Reading a Binder Against the p20 Subunit of Ribonuclease P

An arginine stands on a helix in the middle of this site, long and positively charged, with greasy side chains close by. What should a binder place around it? The target is Ribonuclease P protein subunit p20, from Ixodoidea, part of an enzyme best known for trimming precursor transfer RNAs. Nothing here is measured: the structures are predicted, and the verdicts on binding are computed from those predicted interfaces.

Target sequence: MEGAEAASERPATTWRPRFDPDEYQMRKRKTSKSQLPRRENDVYVNMSTNFKGQLERCRKLIDSGKTEVFVHAMGAAVGRAINLALQVESNYQGLLEIDVRTSTVGVVDDLEPLADDLEPTTQSRQTSAVHIRLFMPNAQKQE
Starting binder, a 64-residue minibinder: QDYKKFFDENGEVSIERLSKYLKGVDEEIIEKGLRILKKAGPNKDNFEDMFISFIEALLEEQKQ

The predicted pose of the binder on its target:
Amino acid sequence: MEGAEAASERPATTWRPRFDPDEYQMRKRKTSKSQLPRRENDVYVNMSTNFKGQLERCRKLIDSGKTEVFVHAMGAAVGRAINLALQVESNYQGLLEIDVRTSTVGVVDDLEPLADDLEPTTQSRQTSAVHIRLFMPNAQKQE
Amino acid sequence: QDYKKFFDENGEVSIERLSKYLKGVDEEIIEKGLRILKKAGPNKDNFEDMFISFIEALLEEQKQ
């Protein structure tokens, strides 16, 4: 006879900030533009990306003859990248397949103090990255 | 704004609640997206942010 029948127990998950927002303002550390230039069929999505424009970019690439397109995102932008990929897939009625690869990346945030008696500091966290391949499985051909 | 209503007491996402909230979105798309999110988010601290981003992106596309 087991089970968590203890009434009034709090949920197993709780939201909590990693810093006191009354004391610090988080600034995501700017990733350098050290990432190398990407291929024409690499599409990078972030939180400021124009979604409809990226959707049209994917359509243009496929309509121009590309047999695969890669969508990349990390952190909170992962959800946008997934939605973008799913909408592109739906526009081609099963002609495209989706292959997803994920990873975990470390990021560092800068914490700017909001009070004179506090010093700048940093926090480290892990976040997810996704790389979505949209491709036509029957695109191999000689002509 | 309060996306906690889509999580049950075990912290799992309720597709039924999402489908009612996202009336214009095919449930299959919601399911596929959630599967991808679960694979992409081994860090539970970030899952809710990615989930919110996914839901907001779906809502934005309904407006366009």

The arginine is the target's Arg80. Its helix also offers Val78, Ile82 and Leu86, with Asn83, Gln87 and Glu89 as polar neighbours, and strands bearing Val100 and Ser128 lie nearby. The binder meets this surface mainly with its helices 2 and 3. Each round tests one or more replacements on the running best, which at first is the starting binder.

1. Problem: How does Asp49Glu, in the binder's helix 3, change affinity for the target? Solution: It probably leaves it unchanged, so the running best stays. The binder's Asp49 has no steady partner on the target, and Glu49 only grazes the target's Ala76. Both side chains are acidic, and the longer one seems to find nothing new to hold.

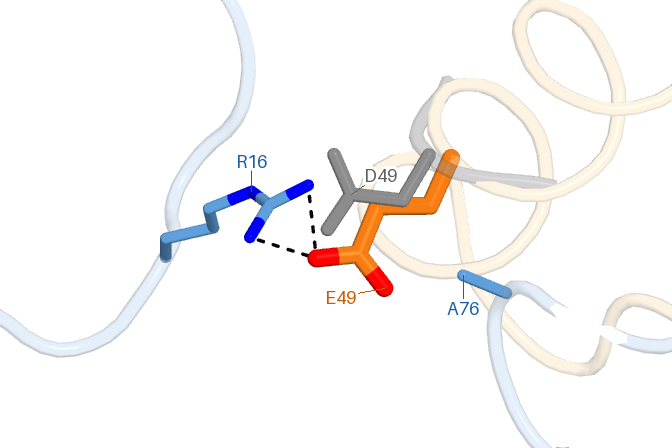
Close-up of Asp49Glu, with the old side chain gray, the new one orange, and the target's Arg16 and Ala76 blue. Only one of the repeated predictions is pictured each time, with dashes for its possible hydrogen bonds; only those that persist from model to model count as bonds in the text.

2. Problem: Does Ser53Leu, also in helix 3, disrupt the binder's association with the target? Solution: Yes, association is predicted to be disrupted, and the replacement is dropped. The binder's Ser53 uses its side chain to hydrogen-bond the backbone of the target's Ala76. Leu53 lies against Gly75 and Ala76 instead, and the whole binder settles differently. Leucine cannot form that hydrogen bond, and its added bulk probably does not make up for it.

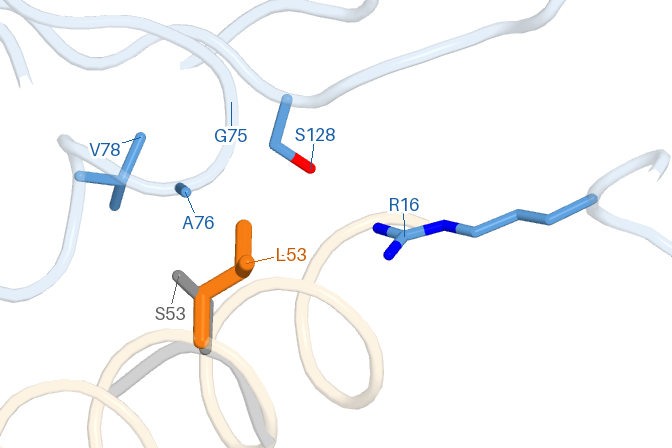
Close-up of Ser53Leu, the old binder laid onto the new pose, with the target's Arg16, Gly75, Ala76, Val78 and Ser128.

3. Problem: Do Asp45Glu and Glu61Tyr, made together in helix 3, tend to improve or spoil binding to the target? Solution: They tend to improve it, by prediction, and the pair is carried forward as the new running best. At 45 little happens: a glancing touch on the target's Arg18 becomes one on Thr14. At 61, glutamate meets only Gln87, whereas tyrosine also reaches Phe51 and Leu55. The binder's Lys39 and Glu60 gain bonds too, to the backbone of Val100 and to Arg80. An aromatic ring probably suits the greasy patch better than a charge, though the two replacements are not separated.

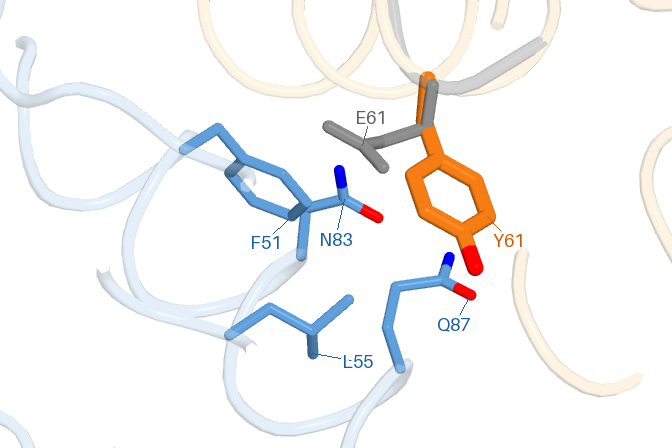
Close-up of Glu61Tyr, with the target's Phe51, Leu55, Asn83 and Gln87.

4. Problem: In what direction, if any, would Glu60Pro and Tyr61His together move binding to the target? Solution: Downward, by prediction, so the running best keeps Glu60 and Tyr61. Glu60 gives up its salt bridge with the target's Arg80, and His61 holds none of Phe51, Leu55 or Gln87. Nearby, the binder's Ala57 loses its contact with Arg80 and its backbone hydrogen bond to Asn83, while Phe54 gains one to Asn83. Proline has no charge to offer Arg80 and fits poorly within a helix, but the shares of blame cannot be divided.

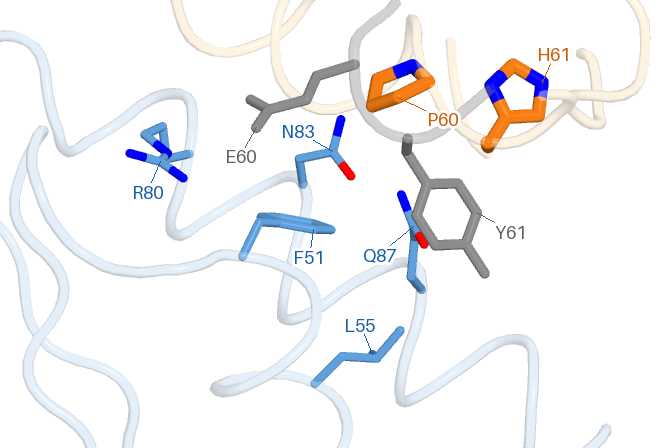
Close-up of Tyr61His and Glu60Pro, with the target's Phe51, Leu55, Arg80, Asn83 and Gln87.

5. Problem: Explain how Asp49Ala with Ala57Tyr, both in helix 3, changes binding to the target. Solution: It is predicted to erode binding, and the running best stands. Tyr57 actually gains contacts, touching the target's Phe51 and hydrogen-bonding Arg80, and Ala49 rests on Ala76. Yet the binder shifts, and Tyr61 loses Phe51, Glu60 its salt bridge with Arg80, and Met50 its hold on Ser128. The large ring at 57 may crowd its neighbours, although the paired change at 49 leaves this open.

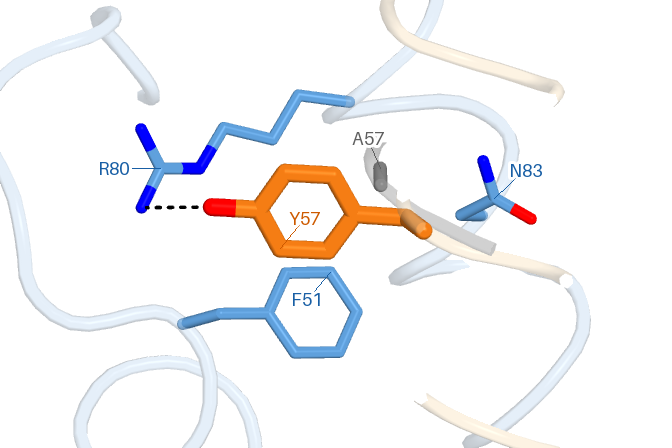
Close-up of Ala57Tyr, with the target's Phe51, Arg80 and Asn83.

6. Problem: How does Phe54Glu, in the middle of helix 3, change affinity for the target? Solution: It probably lowers it, and by a large margin, so phenylalanine stays. The binder's Phe54 nestles against the target's Gly79, Ile82 and Asn83; Glu54 merely skims all three. The binder shifts, and Ala40 loses its backbone hydrogen bond to Ser128. A charged side chain is probably a poor substitute for an aromatic one beside Ile82.

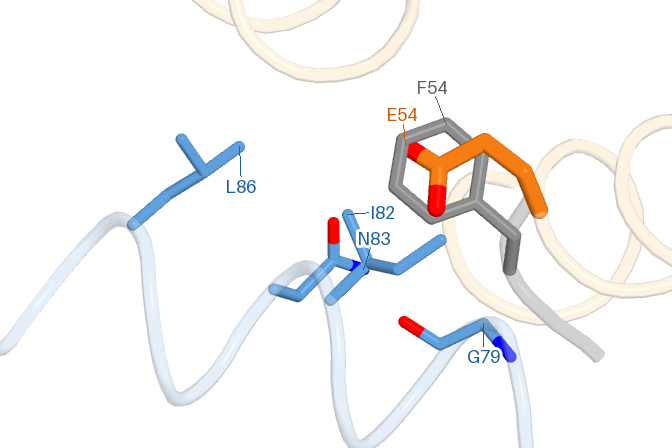
Close-up of Phe54Glu, with the target's Gly79, Ile82, Asn83 and Leu86.

7. Problem: Do Lys44Ile, at the start of helix 3, and Gln64Asp, at the binder's tail, disrupt association with the target together? Solution: Yes, association is predicted to be disrupted, and neither is kept. The contacts do not show why. Ile44 gains the target's Ser128, Asp64 adds a salt bridge to the contact with Lys52 that Gln64 already has, and the binder's Met50 gains Ala76. More contacts, evidently, need not mean a better prediction.

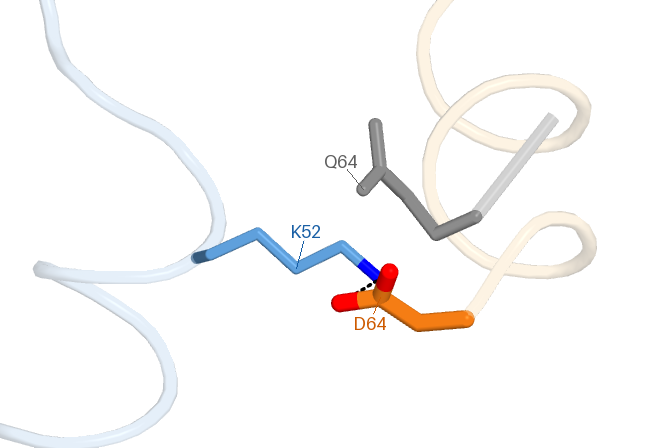
Close-up of Gln64Asp, with the target's Lys52.

8. Problem: Do Ser53Leu and Gln64Glu, tried together on the running best, tend to improve or spoil binding to the target? Solution: They tend to spoil it, and the predicted drop is large, so both are dropped. Leu53 keeps Ala76 but loses Met47 and the side-chain hydrogen bond to the backbone of Ala76. Glu64 forms a salt bridge with Lys52. The binder shifts, and Phe54 loses Ile82. Leucine at 53 also fares worse alone in round 2, so it probably contributes here, but the share due to Glu64 is unknown.

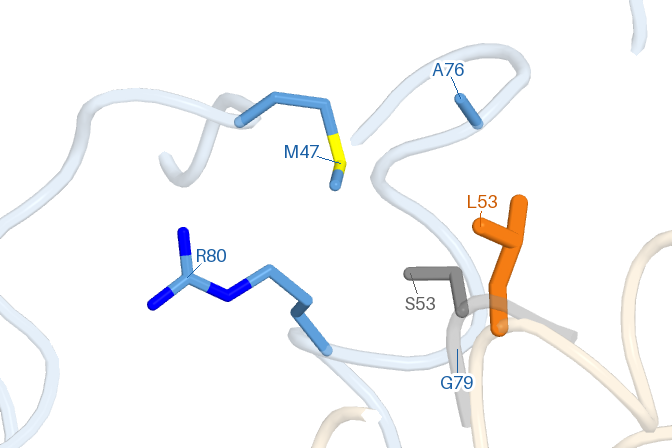
Close-up of Ser53Leu, with the target's Met47, Ala76, Gly79 and Arg80.

9. Problem: In what direction, if any, would Ile29Phe, in the binder's helix 2, move binding to the target? Solution: Upward, by prediction, and Phe29 joins the running best. Ile29 rests on the target's Leu86 alone; Phe29 covers Leu86, Asn83 and Gln87. A backbone hydrogen bond to Asn83 passes from the binder's Ala57 to Phe54. The larger aromatic side chain probably helps by covering more of the target's helix.

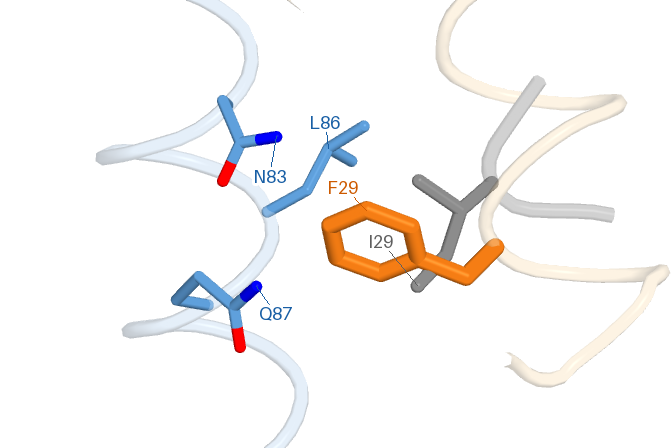
Close-up of Ile29Phe, with the target's Asn83, Leu86 and Gln87.

10. Problem: Explain how Lys44Leu with Tyr61Lys changes binding to the target. Solution: It is predicted to erode binding badly, and the running best is unchanged. Leu44 picks up Ser128, but Lys61 retains only a faint touch on Gln87 where Tyr61 also covers Phe51 and Leu55. Swapping a ring for a charge beside those two is a likely part of the trouble, though Leu44 comes along with it.

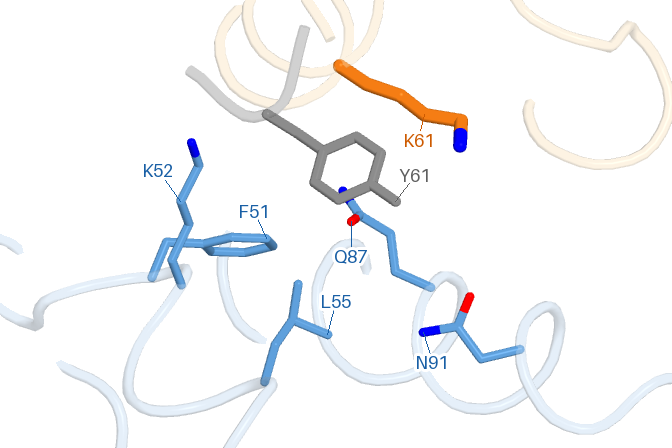
Close-up of Tyr61Lys, with the target's Phe51, Lys52, Leu55, Gln87 and Asn91.

11. Problem: How do Lys44Phe and Leu58Ile, both in helix 3, change affinity for the target together? Solution: They probably lower it, so the running best remains. Phe44 gains the target's Thr104, while at 58 a light touch on Asn83 and Gln87 shrinks to Asn83 alone. That is a small loss, and the contacts do not really account for the result.

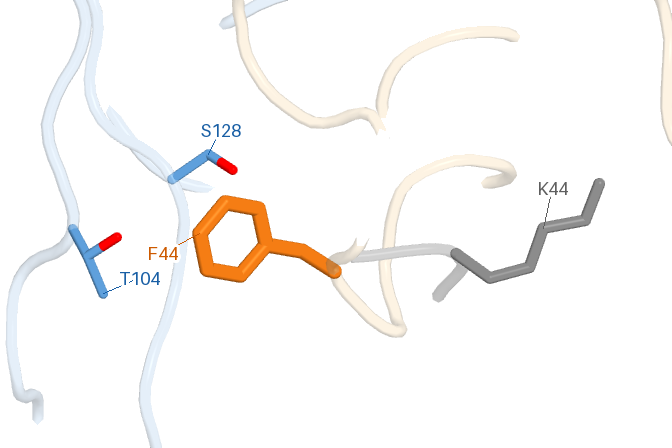
Close-up of Lys44Phe, the old binder laid onto the new pose, with the target's Thr104 and Ser128.

12. Problem: Does Lys44Phe with Asn46Glu disrupt the binder's association with the target? Solution: No, association is predicted to be unaffected, and the running best is kept. Phe44 finds no steady partner this time. Glu46 hydrogen-bonds Thr127 and Ser128, where Asn46 only brushes that strand, but the binder's Ala40 loses Thr102. Extra polar bonds here bring no visible profit, or one that something else cancels.

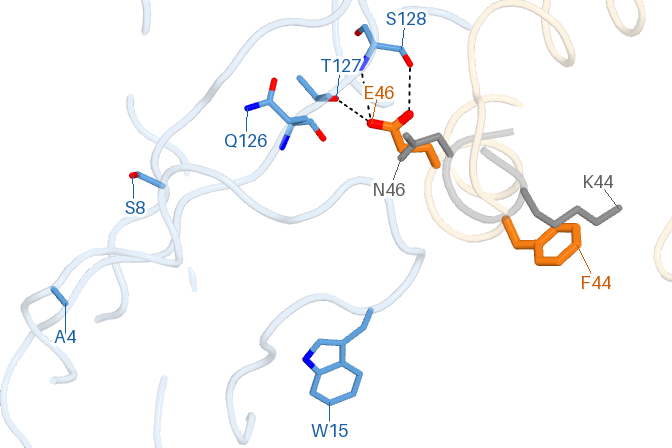
Close-up of Asn46Glu and Lys44Phe, with the target's Ala4, Ser8, Trp15, Gln126, Thr127 and Ser128.

13. Problem: Do Lys5Gln, in a loop, and Ala57Ser, in helix 3, tend to improve or spoil binding to the target? Solution: They tend to improve it, by prediction, and both enter the running best. Residue 5 has no steady target contact before or after. Ser57 keeps Ala57's neighbours Phe51, Arg80 and Asn83, and hydrogen-bonds Asn83 through both backbone and side chain. A small polar residue probably suits this spot, but the pair is tested only together.

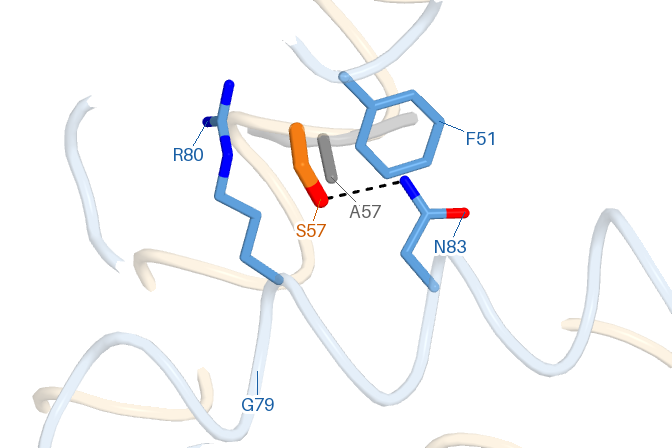
Close-up of Ala57Ser, with the target's Phe51, Gly79, Arg80 and Asn83.

14. Problem: In what direction, if any, would Gly41Leu, in the loop between helices 2 and 3, move binding to the target? Solution: Downward, by prediction, so glycine stays. Both residues only skim the target's Ser128. Met50 gains Gly75, while Glu45 loses Trp15. These contacts explain little; the bulkier side chain may simply sit badly in the loop.

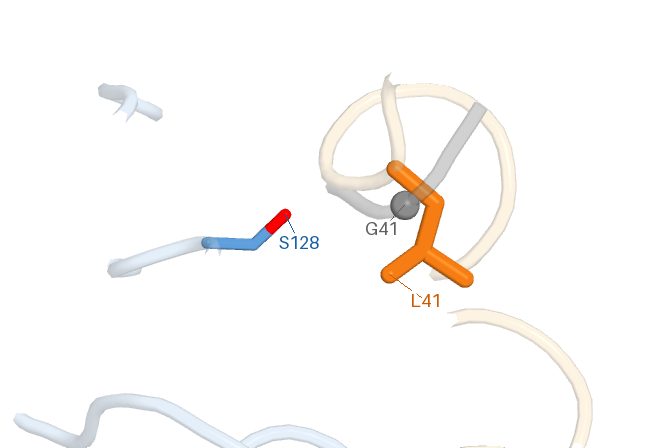
Close-up of Gly41Leu, with the target's Ser128.

15. Problem: Explain how Leu37Lys, in helix 2, with Leu58Ala, in helix 3, changes binding to the target. Solution: It is predicted to erode binding severely, and both leucines stay. Leu37 rests on the target's Ile82 and Leu58 on Asn83; after the change, the model cannot place the binder reliably at all. A charge facing Ile82 is a likely fault, but Ala58 may share it.

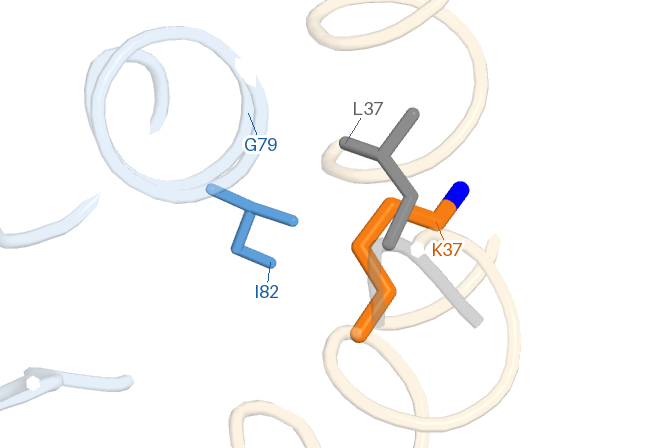
Close-up of Leu37Lys, with the target's Gly79 and Ile82.

16. Problem: How does Lys32Arg, in helix 2, change affinity for the target? Solution: It probably leaves it unchanged, and lysine is retained. Either residue rests on the target's Leu86 and forms a salt bridge with Glu89. Both carry a positive charge, which seems to be what matters here.

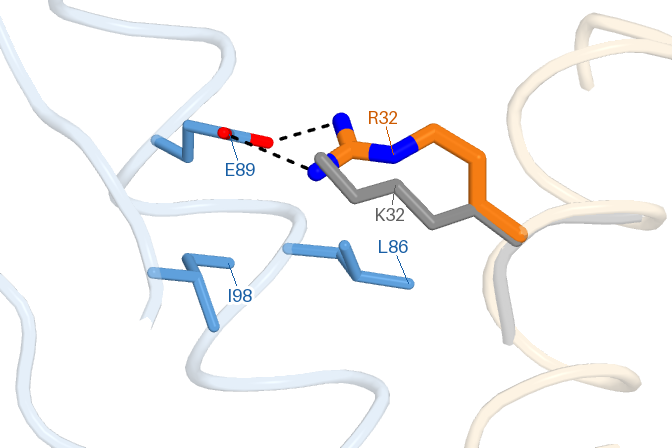
Close-up of Lys32Arg, with the target's Leu86, Glu89 and Ile98.

The overall best is therefore the binder from round 13, predicted to be far better than the start. It carries Lys5Gln, Ile29Phe, Asp45Glu, Ala57Ser and Glu61Tyr.

Final binder: QDYKQFFDENGEVSIERLSKYLKGVDEEFIEKGLRILKKAGPNKENFEDMFISFIESLLEYQKQ

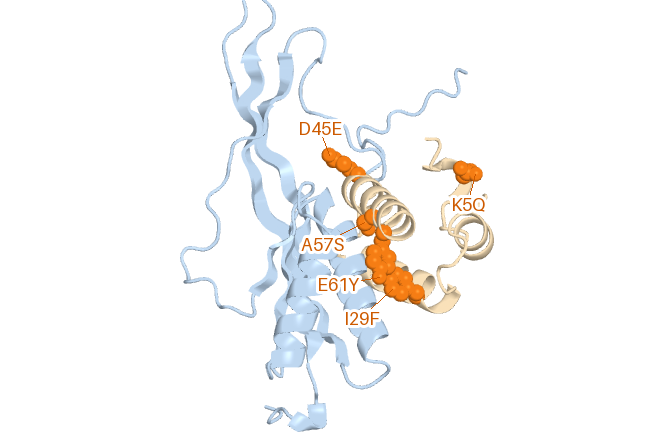
The whole final complex, target pale blue and binder pale orange, with the side chains that differ from the start as orange spheres.

What does this target want from a binder? The predictions favor aromatic side chains at 29 and 54, against Leu86 and Ile82, and probably at 61, against Phe51 and Leu55; a charge at 54 costs dearly. They favor a small hydrogen-bonding serine at 53, and probably one at 57, where tyrosine fares worse in company. A positive charge at 32 answers Glu89, and Glu60 is worth keeping opposite Arg80. Leucines at 37 and 58 look safest, though neither is tested alone, and so does glycine at 41. Greasy replacements at 44 and acids at 64 never accompany a gain, even when they add contacts. The broad lesson is to cover the greasy patches with rings, keep small polar residues where the helices meet closely, and not to trust an added contact on its own.